The binder covered a largely hydrophobic stretch of β-strands on the phenol degradation meta-pathway protein from Pseudomonadota, together with the loops bordering it.

Target sequence: MIISQSMDRVWRPIAAAATILAGLAASPALATENGGPTTPFGVFEFGAGILPPPTPYGTVGLRTNFYSASSVKDGAGNTRTSDFGMHVLSIAGAYVKMTDLELLGANVGFGGVLPFLDMGGHLTVPTPGGPLTLKSQTFKLGDIQVYPLMLQWKAKSLFVNAYAQVQAPTGSYDVKRLFNPGSNHWSFAPVVAATYITDSGFEVSSNFELDINTTNHKTDYRSGMEFKHEFAAGQHFGPVVAGLGGYWYQQVSDDHGPGSGDGRRARVFGLGPAVNYFEPGMPLIALHAYKEFGARNRAQGYATALRIGYSF

Starting design, a 66-residue minibinder: SSYYEAYYKGEVDEETLIKILAIFLGFFLDLIEAYESSDDDGVISDEEFAKIAADMLKKLIDLEKQ

The two are predicted to dock like this:
């Protein structure tokens, strides 16, 4: 009886540590650190090149993203044979203040995002007593992003913005936890986005982000650079634009640290329907649902998003 | 479309704006190449980053002055 209780208490912390270690050691074929992106993506669709207007008080936004995956792909794109599942629900508040101040021919602004993440999943690992399924659920603060300088240019049919993105290690992190909302390192990203709308109302939008990561000092792991391209193409009819959206996520430099060194890099594509509603004086509402494919060294699943923005 | 027309009043000609976009995308490619073509454990030094960033900024400044 007492031995059973002692084993259960010791086994739970050991199992959590083994999951983290098994994730690093049993999944050296995953990239970046812990097999996930260091910053969010699947956030944009139509209107990516157009930051909110320079209204007196700025723009508040709500971003809700849901990601679910039941498979993990290796470096060759083959499904790894393990019982695996994960989900991430991100609920984020955003604020952007664009101004009439000009720099380099652009309107200047700033902003930030405060995310809360509901993360959970399971992983089955082998043990001497047989397969053990580890399960974890966390709903906590994620890493805050700040945009200290945002620039918006406008032409007749083309809109371009660029900004500096800084993601601070403010999120909940515990090295022993299976899923962490916080990354425990900094990420810096230049971002550039464009929206082109023809006279007949056909739109192409793109957002490009390049993440540069610092070391997670709890693990001595530094994730490589991550390239993200989010896009949409579709047709305007009144206040609605609808069509096809997607993304390309590509790690573009190697990871460094424990369990790295084989040159593995993460990749995934996503594709699916996207729709935005915008009418002057009304909130922006944006929706998309993408199915992932072509994943390497990471999970492959599906992503949905809802964004609401209101300028005042 | 009506959806964006009321937002921003300033304007740049489209040829110039395409060049601005190209400068930023070129900056991305320069960063990627620097990481891949060096180096000491795939790290860009602060000096190397600053040189690439300064070159991008100079291109933007030169374009505005035209």
């Amino acid at each position: 009886m007492i031995i059973s209780q002692s084993m259960d208490r010791v086994w739970r912390p050991i199992a959590a540590a083994a999951t983290i270690l098994a994730g690093l050691a049993a999944s050296p074929a995953l990239a970046t650190e812990n097999g996930g992106p260091t910053t969010p993506f699947g956030v944009f669709e139509f209107g990516a090149g157009i930051l909110p207007p320079p209204t007196p008080y700025g723009t508040v936004g709500l971003r809700t993203n849901f990601y679910s995956a039941s498979s993990v792909k290796d470096g060759a794109g083959n499904t790894r044979t393990s019982d695996f599942g994960m989900h991430v629900l991100s609920i984020a508040g955003a604020y952007v203040k664009m101004t009439d101040l000009e720099l380099l021919g652009a309107n200047v602004g700033f902003g930030g995002v405060l995310p809360f993440l509901d993360m959970g999943g399971h992983l089955t690992v082998p043990t001497p007593g047989g397969p053990l399924t580890l399960k974890s659920q966390t709903f906590k603060l994620g890493d805050i992003q700040v945009y200290p300088l945002m620039l918006q240019w406008k032409a007749k049919s083309l809109f371009v913005n660029a900004y500096a993105q800084v993601q601070a290690p403010t999120g909940s992190y515990d090295v022993k936890r299976l899923f962490n909302p916080g990354s425990n390192h900094w990420s810096f990203a230049p971002v550039v986005a464009a929206t082109y709308i023809t006279d007949s109302g056909f739109e192409v939008s793109s957002n490009f982000e390049l993440d540069i990561n610092t070391t997670n000092h709890k693990t001595d792991y530094r994730s490589g650079m991550e390239f993200k391209h989010e896009f949409a193409a579709g047709q305007h009819f009144g206040p609605v634009v609808a069509g096809l959206g997607g993304y390309w996520y590509q790690q573009v430099s190697d990871d460094h640290g424990p369990g790295s060194g084989d040159g593995r890099r993460a990749r995934v594509f996503g594709l699916g329907p996207a729709v935005n509603y915008f009418e002057p004086g009304m909130p922006l509402i944006a929706l998309h649902a993408y199915k992932e494919f072509g994943a390497r060294n990471r999970a492959q699943g599906y992503a949905t998003a809802l964004r609401i923005g209101y300028s005042f | 479309s009506s959806y964006y027309e009321a937002y921003y009043k300033g304007e740049v000609d489209e040829e110039t704006l395409i060049k601005i976009l190209a400068i930023f995308l070129g900056f991305f490619l320069d960063l990627i190449e620097a990481y891949e073509s060096s180096d000491d454990d795939g790290v860009i030094s602060d000096e190397e980053f600053a040189k690439i960033a300064a070159d991008m900024l100079k291109k933007l400044i030169d374009l505005e002055k035209q």

The binder's first helix lay across the strands from target Trp153 to Leu210, while its N-terminal loop reached target Ile50 and Phe159. All structures were modeled, so every effect on binding is a prediction, not a measurement.

Predicted binding improved after G10N, which became the current lead. Binder Gly10 had only grazed target Lys154, whereas asparagine also brushed Glu102 and Asn107. A polar side chain may suit this polar patch, although such light contacts explain little.

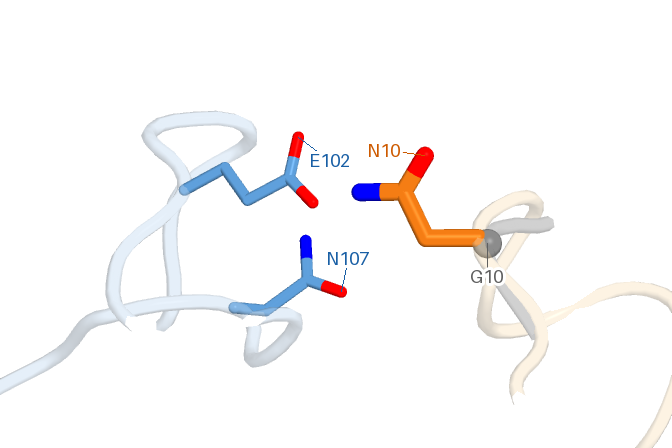
G10N beside target Glu102 and Asn107, with the old side chain gray, the new one orange and target residues blue. These views use one predicted model apiece and draw its polar contacts as dashes; the description keeps to bonds found in a majority of the models.

For L21F, the computed verdict was an equivalent binder, and the current lead stood. Phenylalanine kept the leucine's contacts with target Val192 and Ala194 and added Val160 and Phe208. Binder Leu17 and Phe28 lost some packing, perhaps offsetting this.

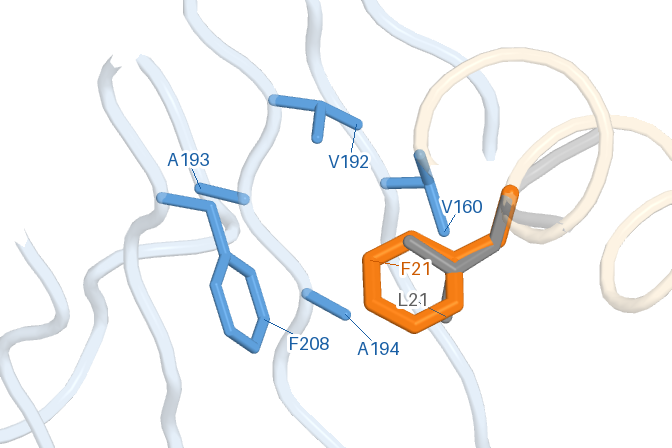
L21F among target Val160, Val192, Ala194 and Phe208.

Y8V/E14R/E36W was evaluated as a large predicted loss and discarded. The variant could not be placed reliably, so its contacts are unknown. Binder Tyr8 had hydrogen-bonded to the target backbone at Leu51 and Pro52, and Glu14 at Ser157 and Leu158, while Glu36 had paired with target Arg265. The replacements were ill suited to these roles, but blame cannot be apportioned.

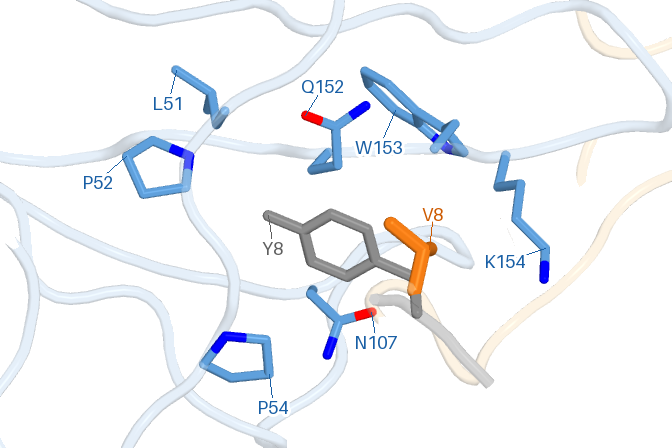
Y8V with target Leu51, Pro52, Pro54 and Lys154.

Y3P/L17V/F28M/S37N was predicted to bind more tightly than the current lead, and replaced it. Position 3 traded target Pro280 for His236 and Phe278. Binder Val17 retained target Trp153, Leu158 and Val160, Met28 occupied most of the phenylalanine's site between target Pro190 and Leu210, and residue 37 still made no lasting contact. Slimmer side chains may have let the helix settle, since binder Leu21 and Leu25 gained packing, but no edit was isolated.

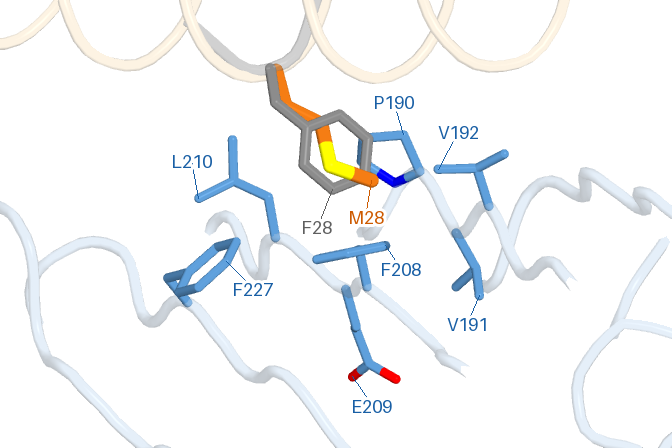
F28M against target Pro190, Val191, Phe208 and Leu210.

Modeled binding deteriorated sharply after F24L/L25W/L31F, which was dropped. Binder Leu24 kept the phenylalanine's partners, Trp25 exchanged target Val192 for Phe227, and Phe31 added target Pro190 and Ile212. Binder Met28, however, lost target Pro190 and Val191, suggesting that the redistributed bulk disturbed the seating of the helix.

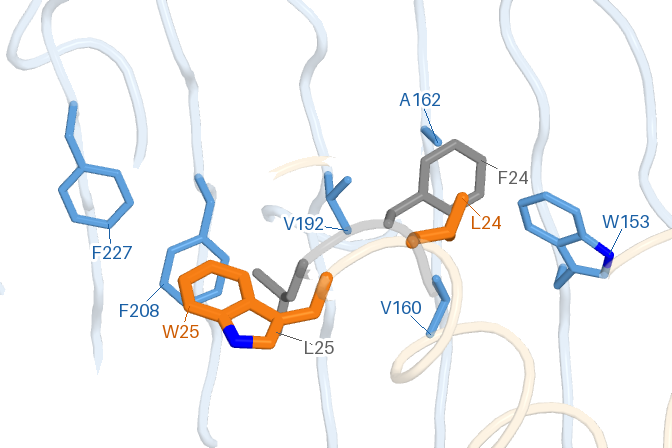
F24L/L25W with target Trp153, Val192, Phe208 and Phe227.

The D41G variant was computed to be an equivalent binder and was not adopted. Glycine preserved the hydrogen bond to target Arg222 and added one to His256. These came from the binder's backbone, which probably made the side chain dispensable.

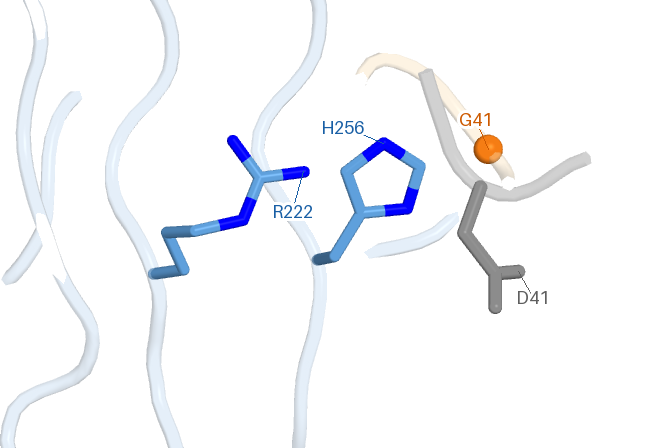
D41G near target Arg222 and His256.

The I20F step returned a predicted loss, so isoleucine stayed. Both residues rested against target Trp153, but with phenylalanine, binder Glu14 lost its hydrogen bonds to the target backbone and Leu21 lost target Ala194. The larger ring may have nudged the helix out of place.

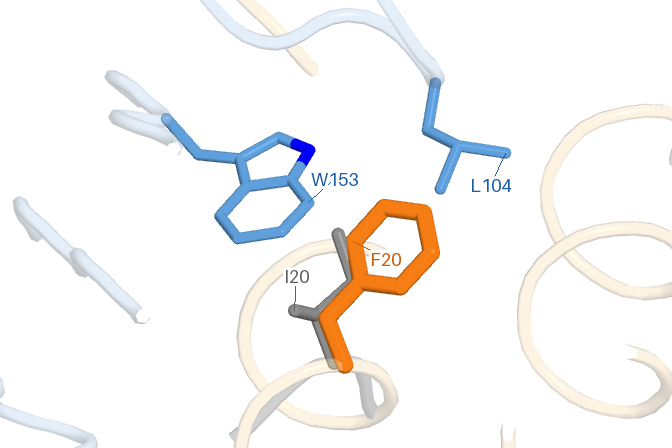
I20F beside target Leu104 and Trp153.

S2N/V12L/E64M was expected to strengthen binding and became the current lead. Binder Leu12 kept the valine's backbone pairing with target Lys154 and also reached Trp153. Binder Asn2 settled against target Phe159, which serine had only skimmed, and Met64 offered target Leu104 a nonpolar partner in place of glutamate. Binder Ser1 also gained a backbone hydrogen bond with target Asp199. Any of these could have contributed.

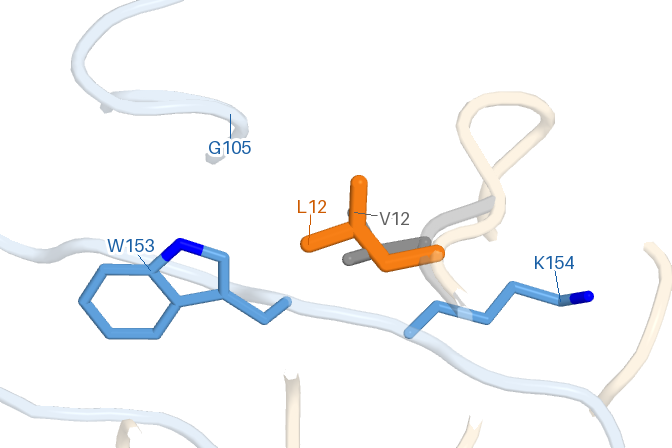
V12L with target Gly105, Trp153 and Lys154.

Predicted binding fell steeply after L12Y/E14V/I20E/M28R, which was rejected. No dependable model of the complex emerged. Binder Ile20 had covered target Trp153, and Met28 the patch around target Phe208, so the cost of burying charges on these nonpolar surfaces is a plausible, though unisolated, cause.

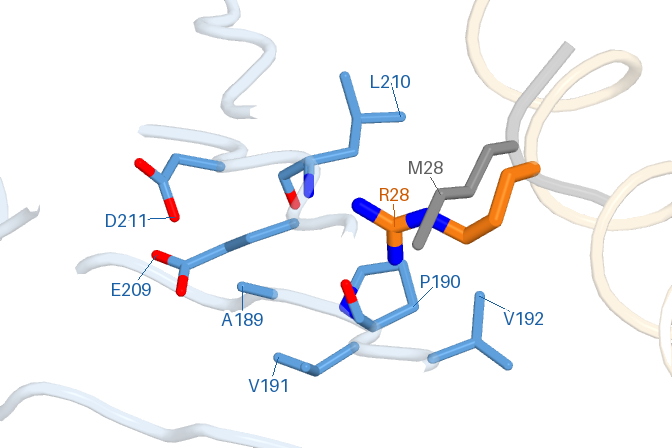
M28R, overlaid on the earlier design's pose, with target Pro190, Val191, Glu209 and Leu210.

For D41E, the prediction was again an equivalent binder, and aspartate was retained. The binder's backbone bonds to target Arg222 and His256 persisted, supporting the view that this side chain mattered little.

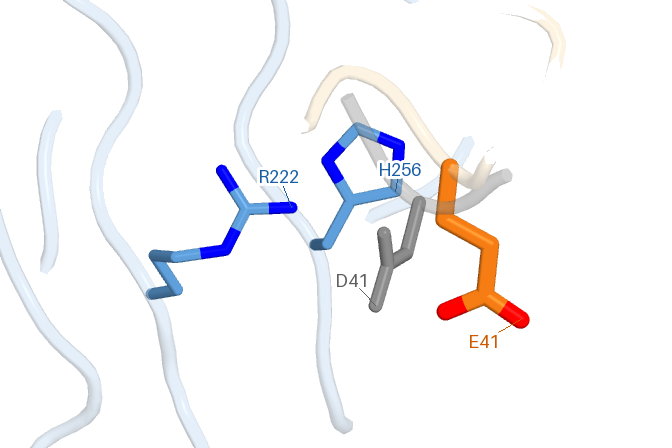
D41E near target Arg222 and His256.

E5D/F24H/F27I/L60V registered a large computed loss and was set aside. Binder Asp5 gained a salt bridge with target Lys154, and Val60 still met target Leu104. However, binder His24 put a polar ring against target Trp153, Ala162 and Val192, and Ile27 gave up the phenylalanine's contact with target Pro190. Poorer hydrophobic coverage may have outweighed the new ion pair.

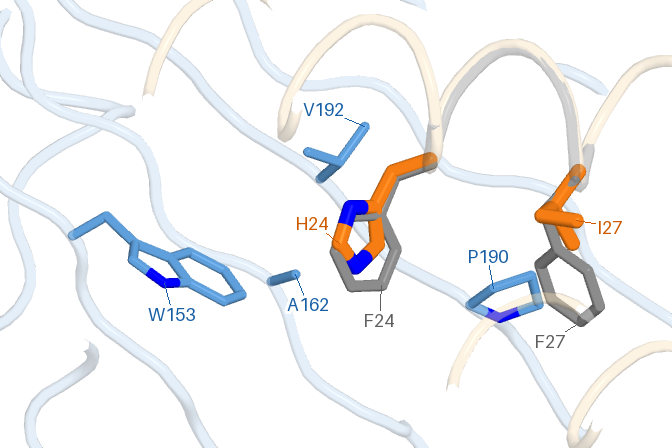
F24H/F27I facing target Trp153, Ala162, Pro190 and Val192.

V17K/I18L/Y35L was predicted to bind far more weakly than the current lead and was not kept. Its placement was too uncertain to assign contacts. Binder Val17 had nestled among target Trp153, Leu158 and Val160, a likely hostile setting for lysine, although replacing binder Tyr35 beside target Ile212 and Met225 may also have mattered.

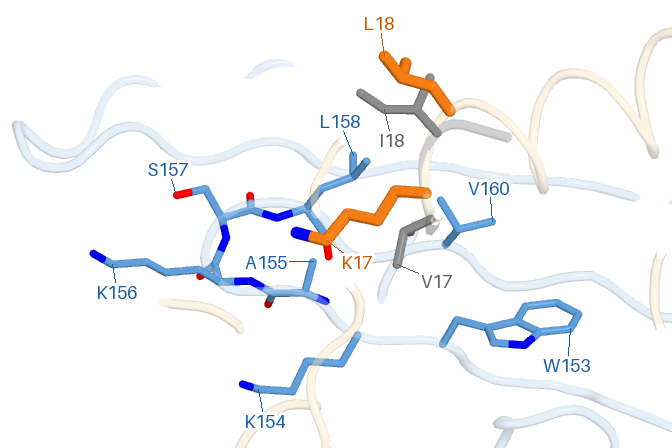
V17K/I18L, overlaid on the earlier design's pose, with target Trp153, Ala155, Leu158 and Val160.

Computed binding deteriorated greatly after E14L/I32F/M64W, leaving the current lead in place. Binder Leu14 could not reproduce the glutamate's hydrogen bonds to the backbone of target Lys156 and Ser157. Binder Phe32 lost target Leu210, while Trp64 added target Gly105. Either the missing polar anchor or the altered packing could have been responsible.

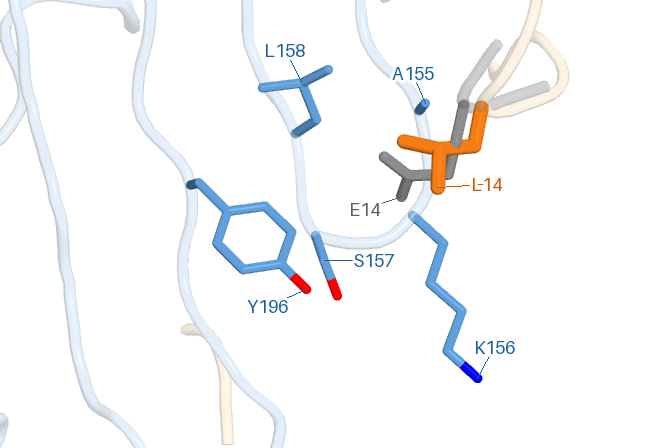
E14L beside target Ala155, Lys156, Ser157 and Leu158.

E5D alone yielded an equivalent binder in the model and was not carried forward. Aspartate formed a salt bridge with target Lys154, which glutamate had scarcely reached, perhaps gaining little because water competes for such charges. This result pointed to the other edits as the source of the E5D/F24H/F27I/L60V loss.

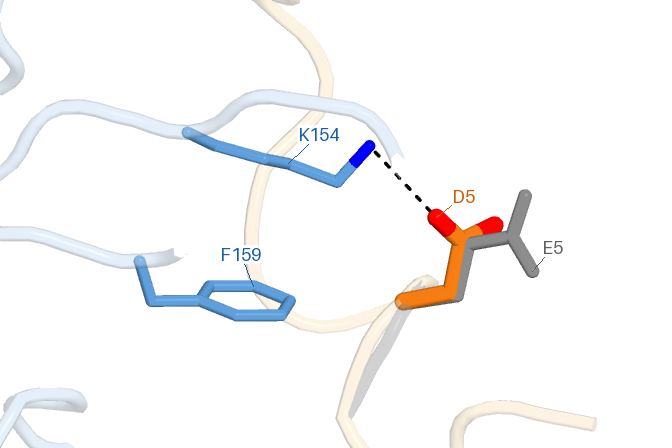
E5D with target Lys154 and Phe159.

The verdict on M28V was a predicted loss, and methionine remained. Valine kept target Leu210 and picked up Phe227, but relinquished Pro190, Val191, Phe208 and Glu209. It was probably too short for a site that both phenylalanine and methionine had spanned.

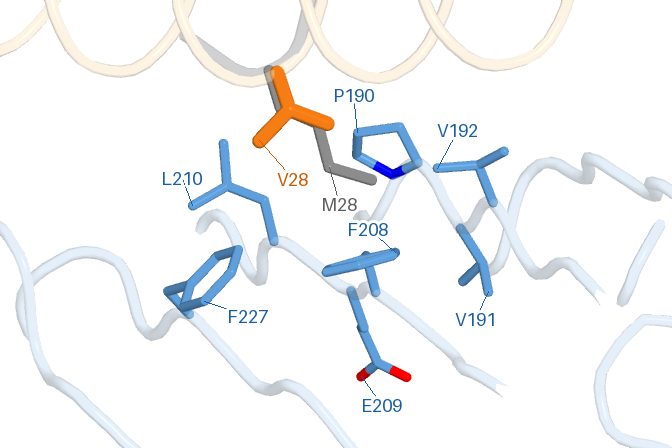
M28V among target Pro190, Phe208, Leu210 and Phe227.

I18L/G26Q/E36I left expected affinity about level with the current lead and was not adopted. Binder Leu18 engaged target Leu158 more fully, residue 26 still had no stable partner, and Ile36 forfeited the salt bridge to target Arg265. That bridge thus appeared dispensable, although opposing effects may have canceled.

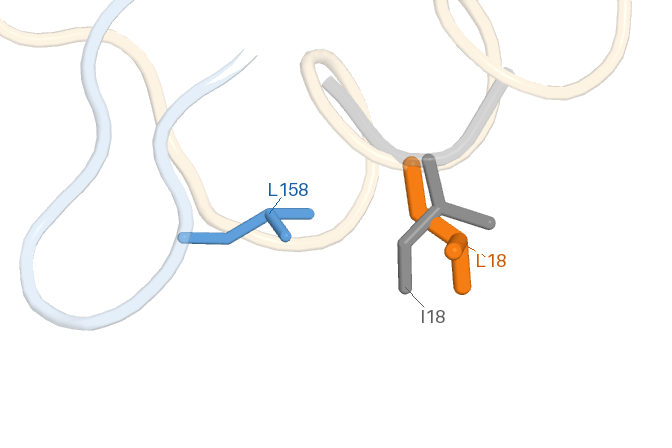
I18L beside target Leu158.

Predicted binding worsened markedly after Y8D/L12F/I32F/L60M, which was discarded. Binder Asp8 formed a salt bridge with target Lys154 in place of the tyrosine's hydrogen bonds and broad packing. Binder Phe12 added target Gly105 and Met60 added target Trp153, but Phe32 again lost target Leu210. The binder shifted and its N-terminus shed contacts, possibly because Tyr8 had anchored that loop.

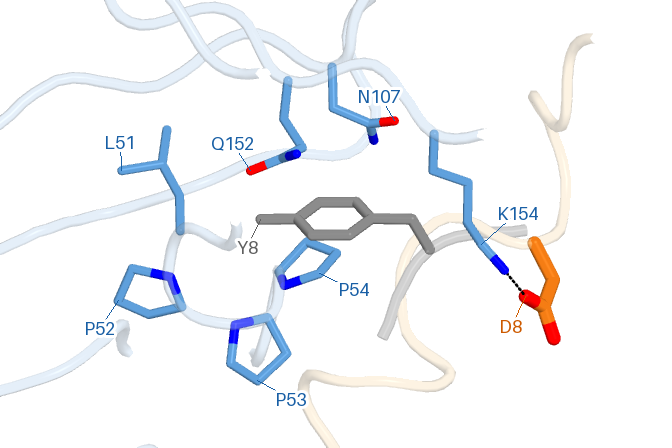
Y8D with target Leu51, Pro52, Gln152 and Lys154.

The best design overall combined G10N, Y3P/L17V/F28M/S37N and S2N/V12L/E64M, and was predicted to bind far better than the starting design, with a confidently modeled interface.

Final design: SNPYEAYYKNELDEETVIKILAIFLGFMLDLIEAYENSDDDGVISDEEFAKIAADMLKKLIDLMKQ

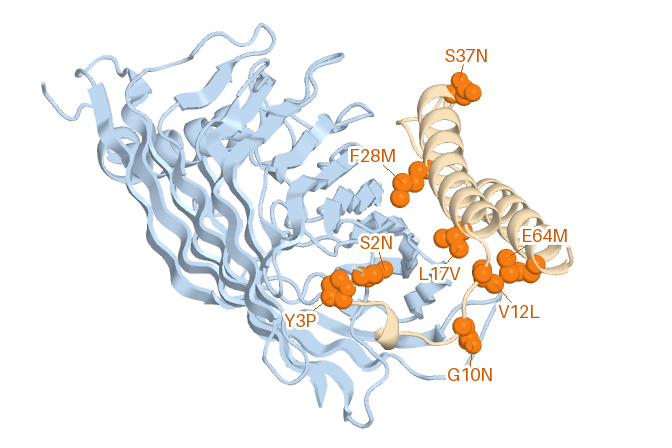
The final complex, with the target pale blue, the binder pale orange and side chains that differ from the start as orange spheres.

Taken together, the predictions favored a closely fitted hydrophobic helix face. Aliphatic binder residues at 17 and 20, joined by Leu12 in the loop, gathered around target Trp153. Leucine or phenylalanine at binder position 21, Phe24, Leu25 and Phe27 covered the central strands, and a long nonpolar residue at 28, with Leu31 and Ile32, reached target Leu210. At the margins, the favored designs kept binder Tyr8 and Glu14 bonded to the target backbone, asparagine at 10, and nonpolar residues at 60 and 64 against target Leu104, while position 41 tolerated change. The models argued against enlarging binder residue 20 or shortening 28. On the less direct evidence of combined edits, they also disfavored charged or polar groups on the hydrophobic face, added aromatic bulk at 25, 31 and 32, and removal of the hydrogen-bonding side chains at 8 and 14.